# Stepwise changes to a minibinder against an HTH marR-type domain-containing protein

The target was an HTH marR-type domain-containing protein.

Target sequence: MRRRMLAQLEPWGITPHHARALRCIGETDRARLRDVADRLRIAARSATEVVDALQEKGLVTREPDPLDRRATLVSPTEDGRRLVEAIDAARAERNAEFFGALTAQDRATLHRILGSLPVE

Starting binder sequence: MSIKEAFALVIVKRAGVKPKDRKKIVRKFLKFAKENDLDDLFLPNEDTGESILVEFDDNGKGATVYRIKKGKIIKRKYYSLKQLKKLLKQ

A model of the two together, with the target as the first chain:
Amino acid sequence: MRRRMLAQLEPWGITPHHARALRCIGETDRARLRDVADRLRIAARSATEVVDALQEKGLVTREPDPLDRRATLVSPTEDGRRLVEAIDAARAERNAEFFGALTAQDRATLHRILGSLPVE
Amino acid sequence: MSIKEAFALVIVKRAGVKPKDRKKIVRKFLKFAKENDLDDLFLPNEDTGESILVEFDDNGKGATVYRIKKGKIIKRKYYSLKQLKKLLKQ
Repeated sequence: MRRRMLAQLEPWGITPHHARALRCIGETDRARLRDVADRLRIAARSATEVVDALQEKGLVTREPDPLDRRATLVSPTEDGRRLVEAIDAARAERNAEFFGALTAQDRATLHRILGSLPVE
Repeated sequence: MSIKEAFALVIVKRAGVKPKDRKKIVRKFLKFAKENDLDDLFLPNEDTGESILVEFDDNGKGATVYRIKKGKIIKRKYYSLKQLKKLLKQ
């Protein structure tokens, strides 16, 4: 449920928008600030503000990209990784409430359909 | 129509749900989504080890479907509301 997810965020003083950014960073090895902006479909300035907030809360760190000195890599801290795991667990639990009556075959069917939607 | 409604209609249509039953299923989904402030769907598949994550844009313009294996995104597709409406008309 969304209430369980918000309860995970409250101790950190972050919004669902911040949490989405943190998840994006945690899902990407060696994420660049530009990558965060692109995936969230926000302006570069907005991505900087979100990453600044996450860093201030101790959830991410920044370091120069050794392969491109003009780029900054963003990665989760240990606290950031633990928070993403808690959010993902809450997400899975919430979705199990909706999908829990489905058979394994029905879940496999949904997985196939969702994974094969045409791109146009 | 909303992004969640369009997405749900595409899914039930492609799942082969008869037209007369689609409204009921989609209505149940939308009610669940509203009651839970749902902004994503996470559907694991223990048989393949691949998960599907669907994220709906906050601004209602589209949704992104991710395929995830071993904690990594292996595929990402974006669907605008316009694109989903096109899929419904076929």

All structures and binding outcomes described here were computed rather than measured.

Step 1. Following the replacement of binder isoleucine 52 with alanine, the complex was predicted to be about equally stable. In strand 2, Ile52 had rested against target His111 and Leu114, whereas the smaller alanine reached only Leu114. Binder Arg67 also moved its hydrogen bond from the backbone of target Gly115 to that of His111. The starting design remained the parent, the best design so far and the basis for the next step.

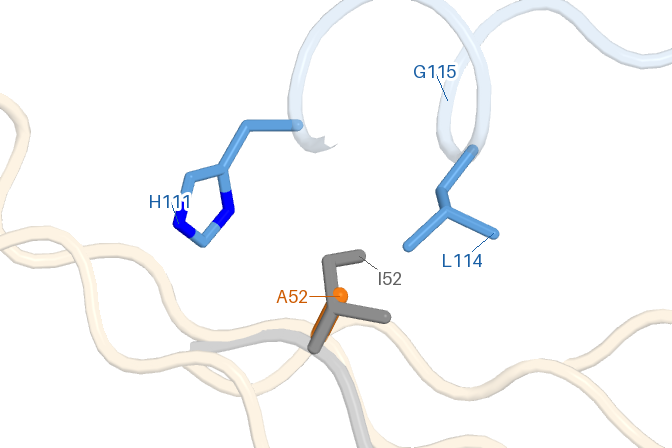
Isoleucine 52 to alanine, with the old side chain in gray, the new one in orange, and target His111, Leu114 and Gly115 in blue. Throughout, dashed lines are the polar contacts of just the one model drawn; the text goes by what most predictions agree on, which may be fewer bonds.

Step 2. The aspartate 58 to tyrosine variant was expected to bind more strongly than the parent. This loop position gave up a salt bridge with target Arg20 and packed against target His17 instead. Ring packing, together with new contacts from binder Phe32 and Leu38, may have outweighed the lost charge pair. The variant became the parent.

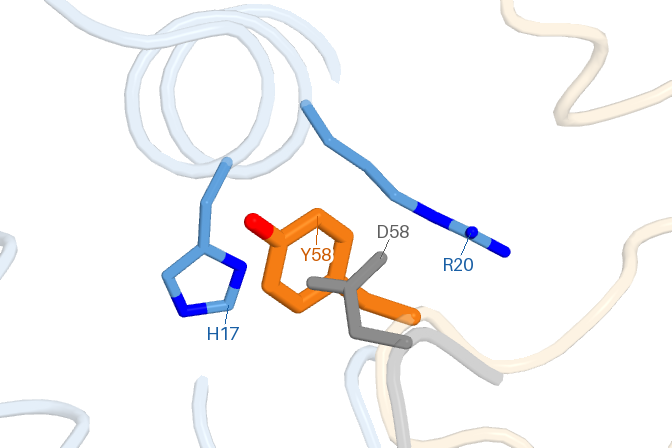
Aspartate 58 to tyrosine, shown with target His17 and Arg20.

Step 3. Predicted binding by the tyrosine 58 to leucine variant surpassed that of the parent. Leucine kept the contact with target His17 and added packing against target Arg20, suggesting that a branched aliphatic side chain fitted this helical surface better than a flat ring. Leu58 was carried forward.

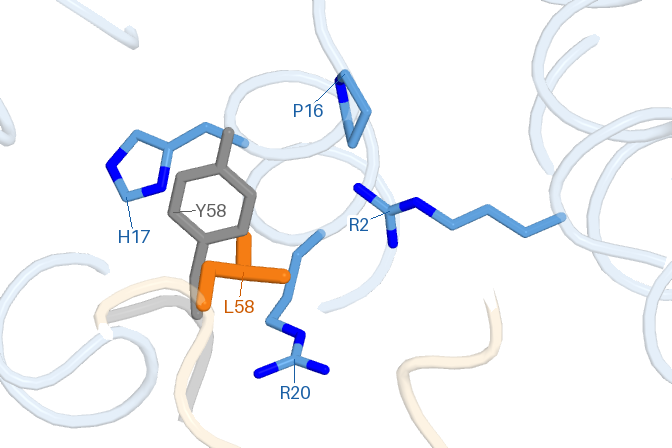
Tyrosine 58 to leucine, shown with target Pro16, His17 and Arg20.

Step 4. With aspartate 39 changed to serine, modelled binding suffered. This loop residue kept its backbone hydrogen bond to target Arg20 but lost both the salt bridge and the packing there. A short, neutral side chain was probably a poor substitute for a carboxylate beside arginine, and Asp39 was retained.

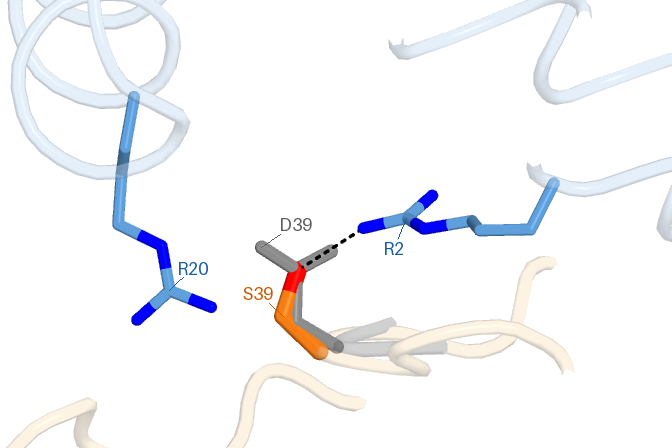
Aspartate 39 to serine, shown with target Arg2 and Arg20.

Step 5. For glutamate 55 to arginine, the computed change in binding was a large decrease. From strand 2, Glu55 had lain against target Arg20 and formed a salt bridge with target Arg39. Arginine lost both contacts and paired with target Glu27, but also came close to the positive charge of target Arg23. Charge reversal appeared to suit this arginine-rich surface poorly, and the parent was kept.

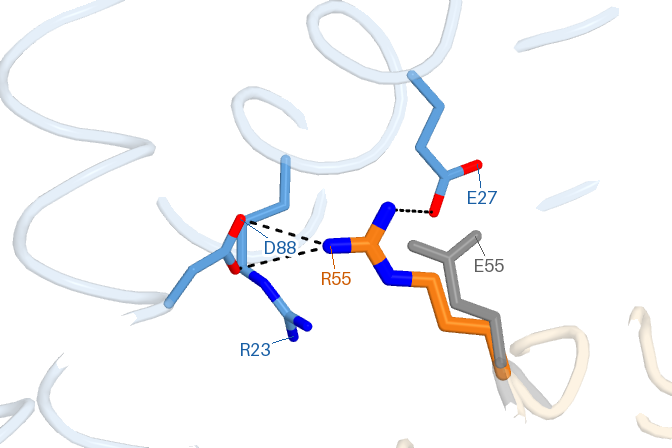
Glutamate 55 to arginine, with the old binder laid onto the new pose beside target Arg23, Glu27 and Asp88.

Step 6. After alanine 15 was changed to methionine, the modelled complex was more stable. Ala15, in helix 1, had only grazed target Thr109 and Ile113, while methionine packed against both. Its longer, flexible, nonpolar side chain probably filled space that alanine had left open. Met15 was carried forward.

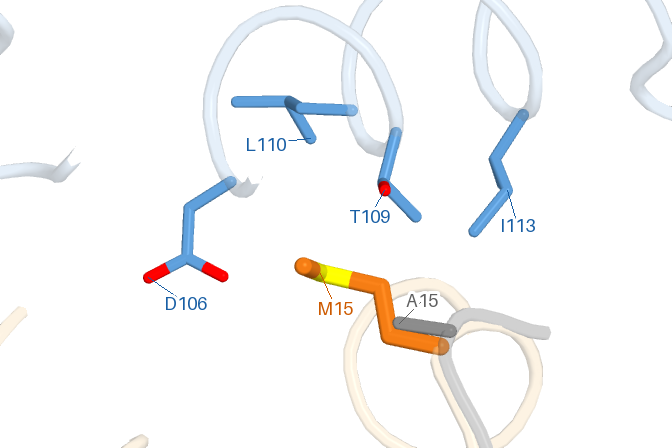
Alanine 15 to methionine, shown with target Asp106, Thr109, Leu110 and Ile113.

Step 7. The variant combining isoleucine 11 to lysine with phenylalanine 42 to tryptophan was expected to bind far more weakly than the parent. Ile11 in helix 1 had packed against target Leu114 and Leu117, and Phe42 in strand 1 had made a backbone hydrogen bond to target Asn95. The variant could not be placed reliably on the target, so its contacts were unknown. A charge facing two leucines was a plausible cause, but the bulkier tryptophan could also have contributed. Neither replacement was kept.

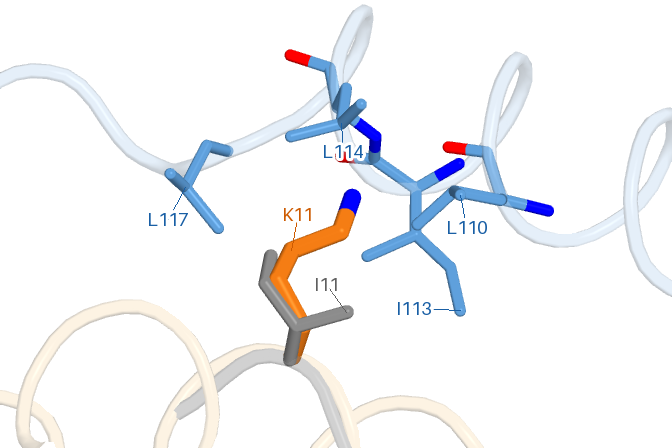
Isoleucine 11 to lysine, with the variant laid onto the parent's pose beside target Leu110, Ile113, Leu114 and Leu117.

Step 8. Computed binding by the variant carrying glutamate 50 to aspartate and leucine 58 to valine trailed that of the parent. Both replacements shortened loop side chains. Asp50 preserved the backbone hydrogen bond to target His111, while Val58 touched target His17 and Arg20 but no longer Pro16, which Leu58 reached in this parent. Binder Asp39 also lost its bonds to target Arg20. Valine's shorter reach may have mattered, although it was not tested alone. The parent was retained.

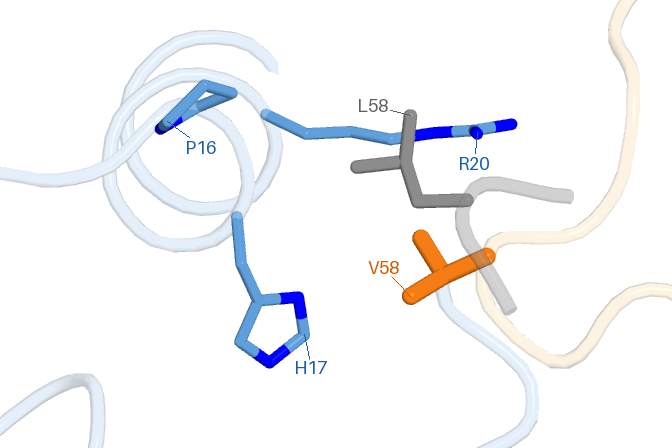
Leucine 58 to valine, shown with target Pro16, His17 and Arg20.

Step 9. In the case of aspartate 39 to glutamine, predicted binding weakened. Glutamine hydrogen-bonded to the backbone of target Pro16 and leaned on target Arg20, but the aspartate's salt bridges to target Arg20 and Arg94 were gone. As with serine, the missing negative charge was a likely cause, and Asp39 stayed.

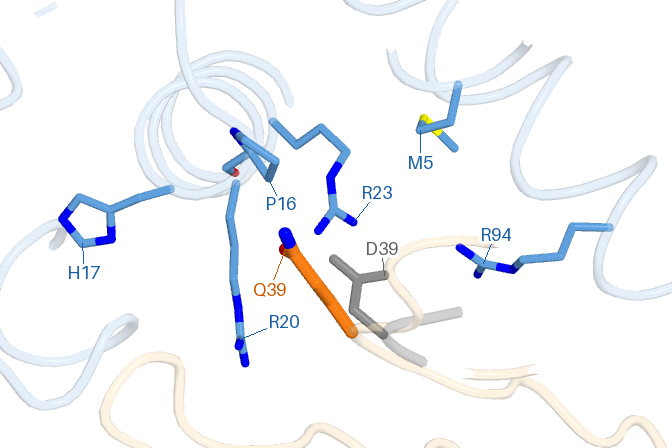
Aspartate 39 to glutamine, shown with target Pro16, Arg20, Arg23 and Arg94.

Step 10. The computed effect of glutamate 55 to tryptophan was a large drop in binding. The indole packed against target Arg20, Arg23 and Cys24, but the salt bridge to target Arg39 disappeared, as it had with arginine. Broader packing apparently could not make up for an acidic group here. The replacement was discarded.

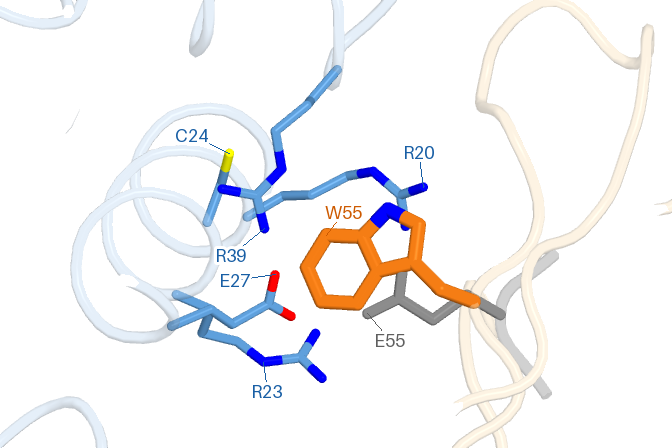
Glutamate 55 to tryptophan, shown with target Arg20, Arg23, Cys24 and Arg39.

Step 11. Following the replacements aspartate 40 to tryptophan and glutamate 55 to aspartate, the complex was predicted to be far less stable. Asp40, in strand 1, had formed salt bridges with target Arg23, Arg91 and Arg94, whereas tryptophan merely rested on target Ala92. Asp55 kept the negative charge but, one methylene shorter, held no steady contact. Either loss could have explained the result, and the parent was kept.

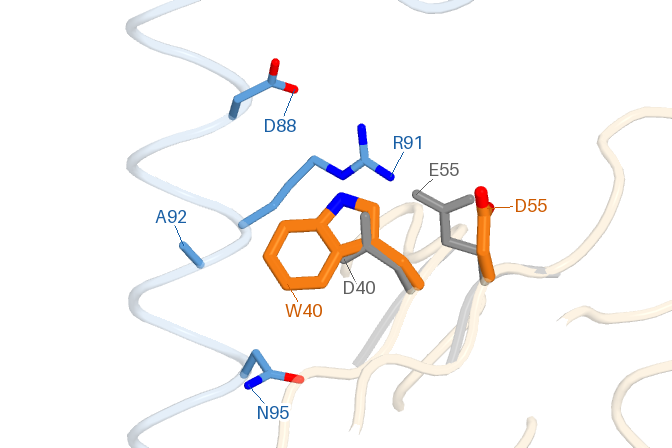
Aspartate 40 to tryptophan and glutamate 55 to aspartate, with the old binder laid onto the new pose beside target Asp88, Arg91, Ala92 and Asn95.

Step 12. The variant with aspartate 40 to lysine and phenylalanine 42 to tyrosine was expected to bind much more weakly than the parent. Lys40 paired with target Glu27, but forfeited the aspartate's salt bridges and brought a positive charge near target Arg23 and Arg39. Tyr42 lost the backbone hydrogen bond to target Asn95 and only brushed it and Phe99. Repulsion probably contributed, though its share could not be separated from that of the tyrosine. Both replacements were dropped.

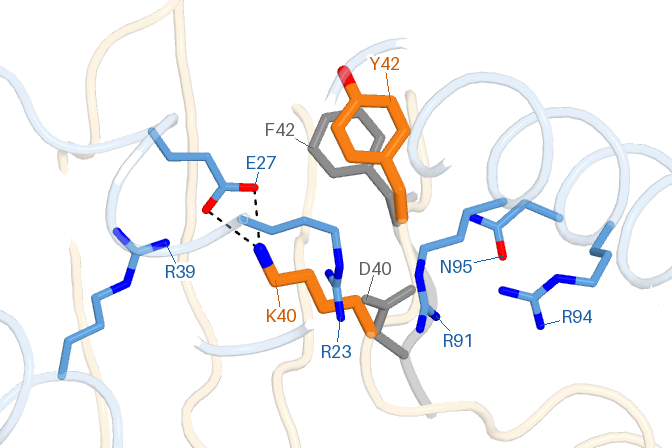
Aspartate 40 to lysine and phenylalanine 42 to tyrosine, shown with target Arg23, Glu27, Arg39, Arg91, Arg94 and Asn95.

Step 13. Modelled binding by the variant pairing tyrosine 66 to phenylalanine with glutamine 83 to tyrosine exceeded that of the parent. In strand 3, Phe66 settled against target Arg39, which Tyr66 had scarcely reached. In helix 3, Gln83 had only skimmed target Glu120, whereas Tyr83 lay along target Pro118, Val119 and Glu120 and hydrogen-bonded to the backbone of the first two. A ring bearing a hydroxyl seemed well suited to this loop, but either replacement could have supplied the gain. Both were carried forward.

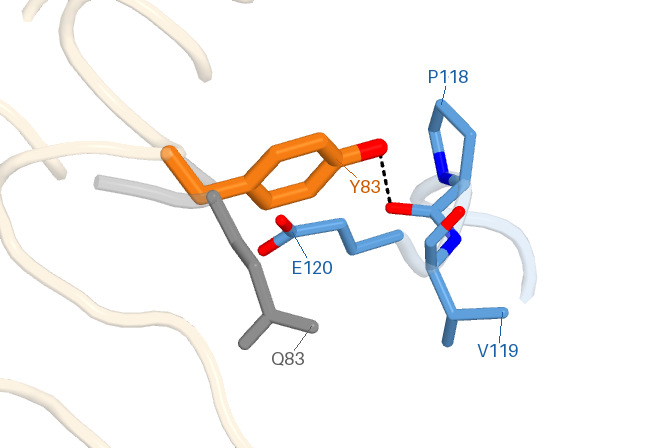
Glutamine 83 to tyrosine, shown with target Pro118, Val119 and Glu120.

Step 14. With aspartate 40 changed to glutamine and tyrosine 78 to proline, predicted binding suffered greatly. Gln40 traded salt bridges with target Arg23 and Arg91 for a hydrogen bond to Arg91, and Pro78 lost the tyrosine's packing against target Arg41. Besides the loss of charge, proline may have disturbed strand 4, since it lacks a backbone amide hydrogen. The parent was retained.

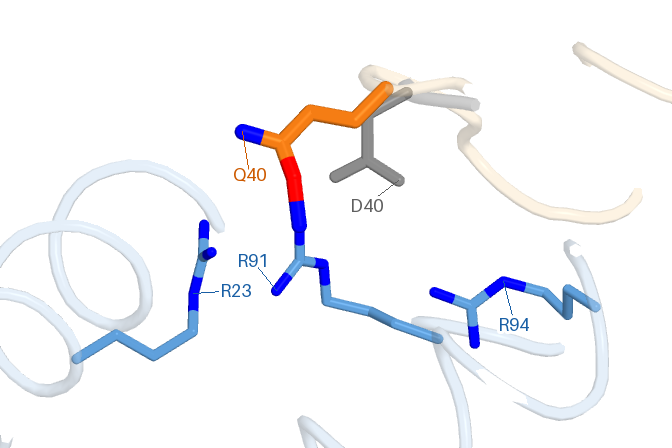
Aspartate 40 to glutamine, shown with target Arg23, Arg91 and Arg94.

Step 15. For lysine 75 to glutamate, essentially no change in binding was computed. Neither side chain at this strand 4 position made lasting contact with the target, which probably explained why charge reversal was tolerated. The parent kept Lys75.

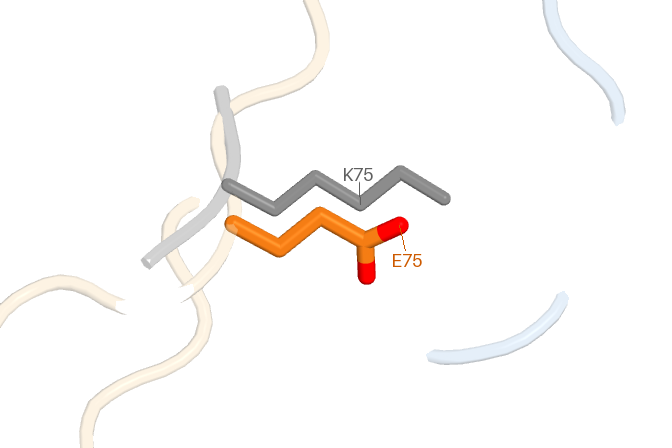
Lysine 75 to glutamate, with no target residue near enough to be drawn.

Step 16. After tyrosine 79 was changed to phenylalanine, the modelled complex was about as stable as before. The strand 4 ring still packed against target Leu117 and Val119, while the hydrogen bond to the Leu117 backbone was lost. The hydroxyl therefore seemed to add little. The replacement was not carried forward.

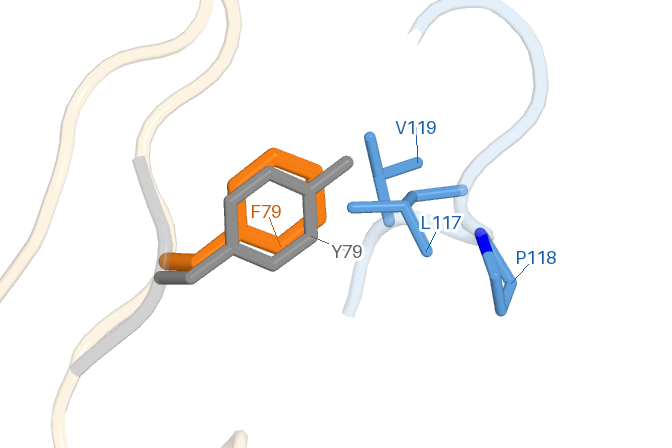
Tyrosine 79 to phenylalanine, shown with target Leu117, Pro118 and Val119.

Step 17. The aspartate 39 to glutamine variant, now made from the step 13 design, was expected to bind more weakly than this parent. Glutamine preserved the backbone hydrogen bond to target Arg20 but not the salt bridge, again pointing to the value of the charge. Asp39 was kept.

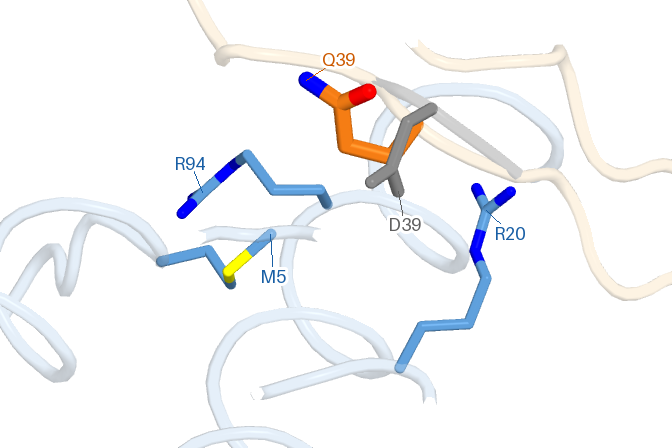
Aspartate 39 to glutamine, shown with target Met5, Arg20 and Arg94.

Step 18. Predicted binding by the asparagine 36 to histidine variant resembled that of the parent. In helix 2, histidine maintained the packing against target Arg94 and also reached target Arg2, while binder Met15 lost touch with target Asp106. These small changes may have offset each other, and the parent stood.

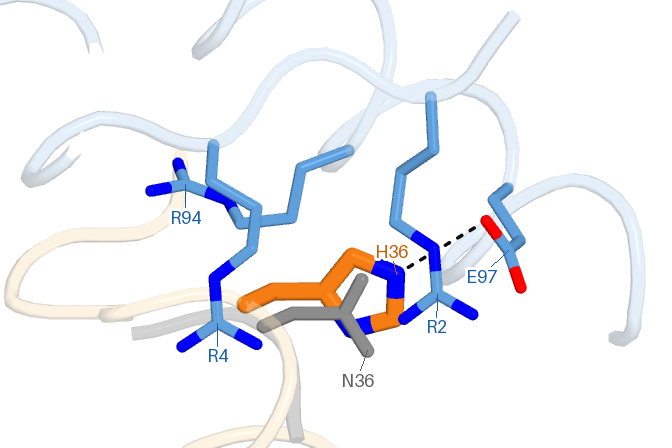
Asparagine 36 to histidine, shown with target Arg2, Arg4, Arg94 and Glu97.

The best design overall came from step 13 and differed from the start by Met15, Leu58, Phe66 and Tyr83. It was predicted to bind far better than the starting design, and its interface was modelled with confidence.

Final binder sequence: MSIKEAFALVIVKRMGVKPKDRKKIVRKFLKFAKENDLDDLFLPNEDTGESILVEFDLNGKGATVFRIKKGKIIKRKYYSLKYLKKLLKQ

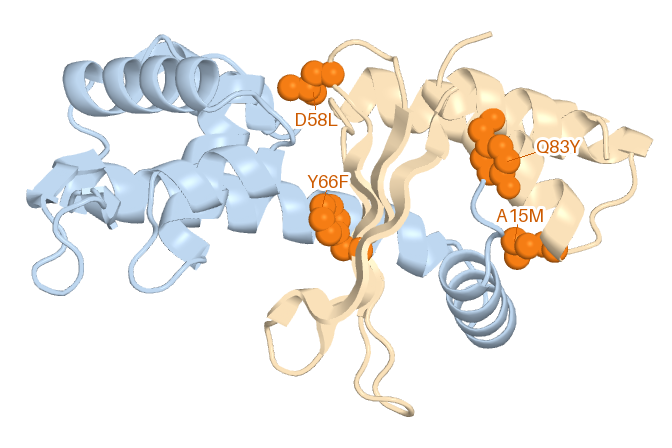
The final complex, with the target in pale blue, the binder in pale orange and the side chains that differ from the start as orange spheres.

Taken together, the predictions favored acidic side chains facing the target's arginines: binder Asp39 against Arg20, Asp40 against Arg23 and Arg91, and Glu55 against Arg39. Single replacements supported this at positions 39 and 55, whereas position 40 was only changed alongside another residue.

Elsewhere they favored nonpolar side chains with enough reach, notably methionine at binder position 15 against target Thr109 and Ile113, and leucine at 58 against target Pro16, His17 and Arg20. Binder Phe66 and Tyr83 were favored as a pair. Much of the remaining interface was hydrophobic, though largely untested: binder Phe7, Ile11 and Val54 covered target Leu114, and binder Phe29, Phe32, Leu41 and Leu43 gathered around target Phe98 and Phe99. The replacements tried at binder positions 36, 52, 75 and 79 made little predicted difference.

The predictions disfavored neutralizing or reversing the charges that faced the arginines, even in exchange for more packing. Less certainly, because each came with a second replacement, they also disfavored lysine at binder position 11, larger rings at 42, shorter acids at 50 and 55, valine at 58 and proline at 78.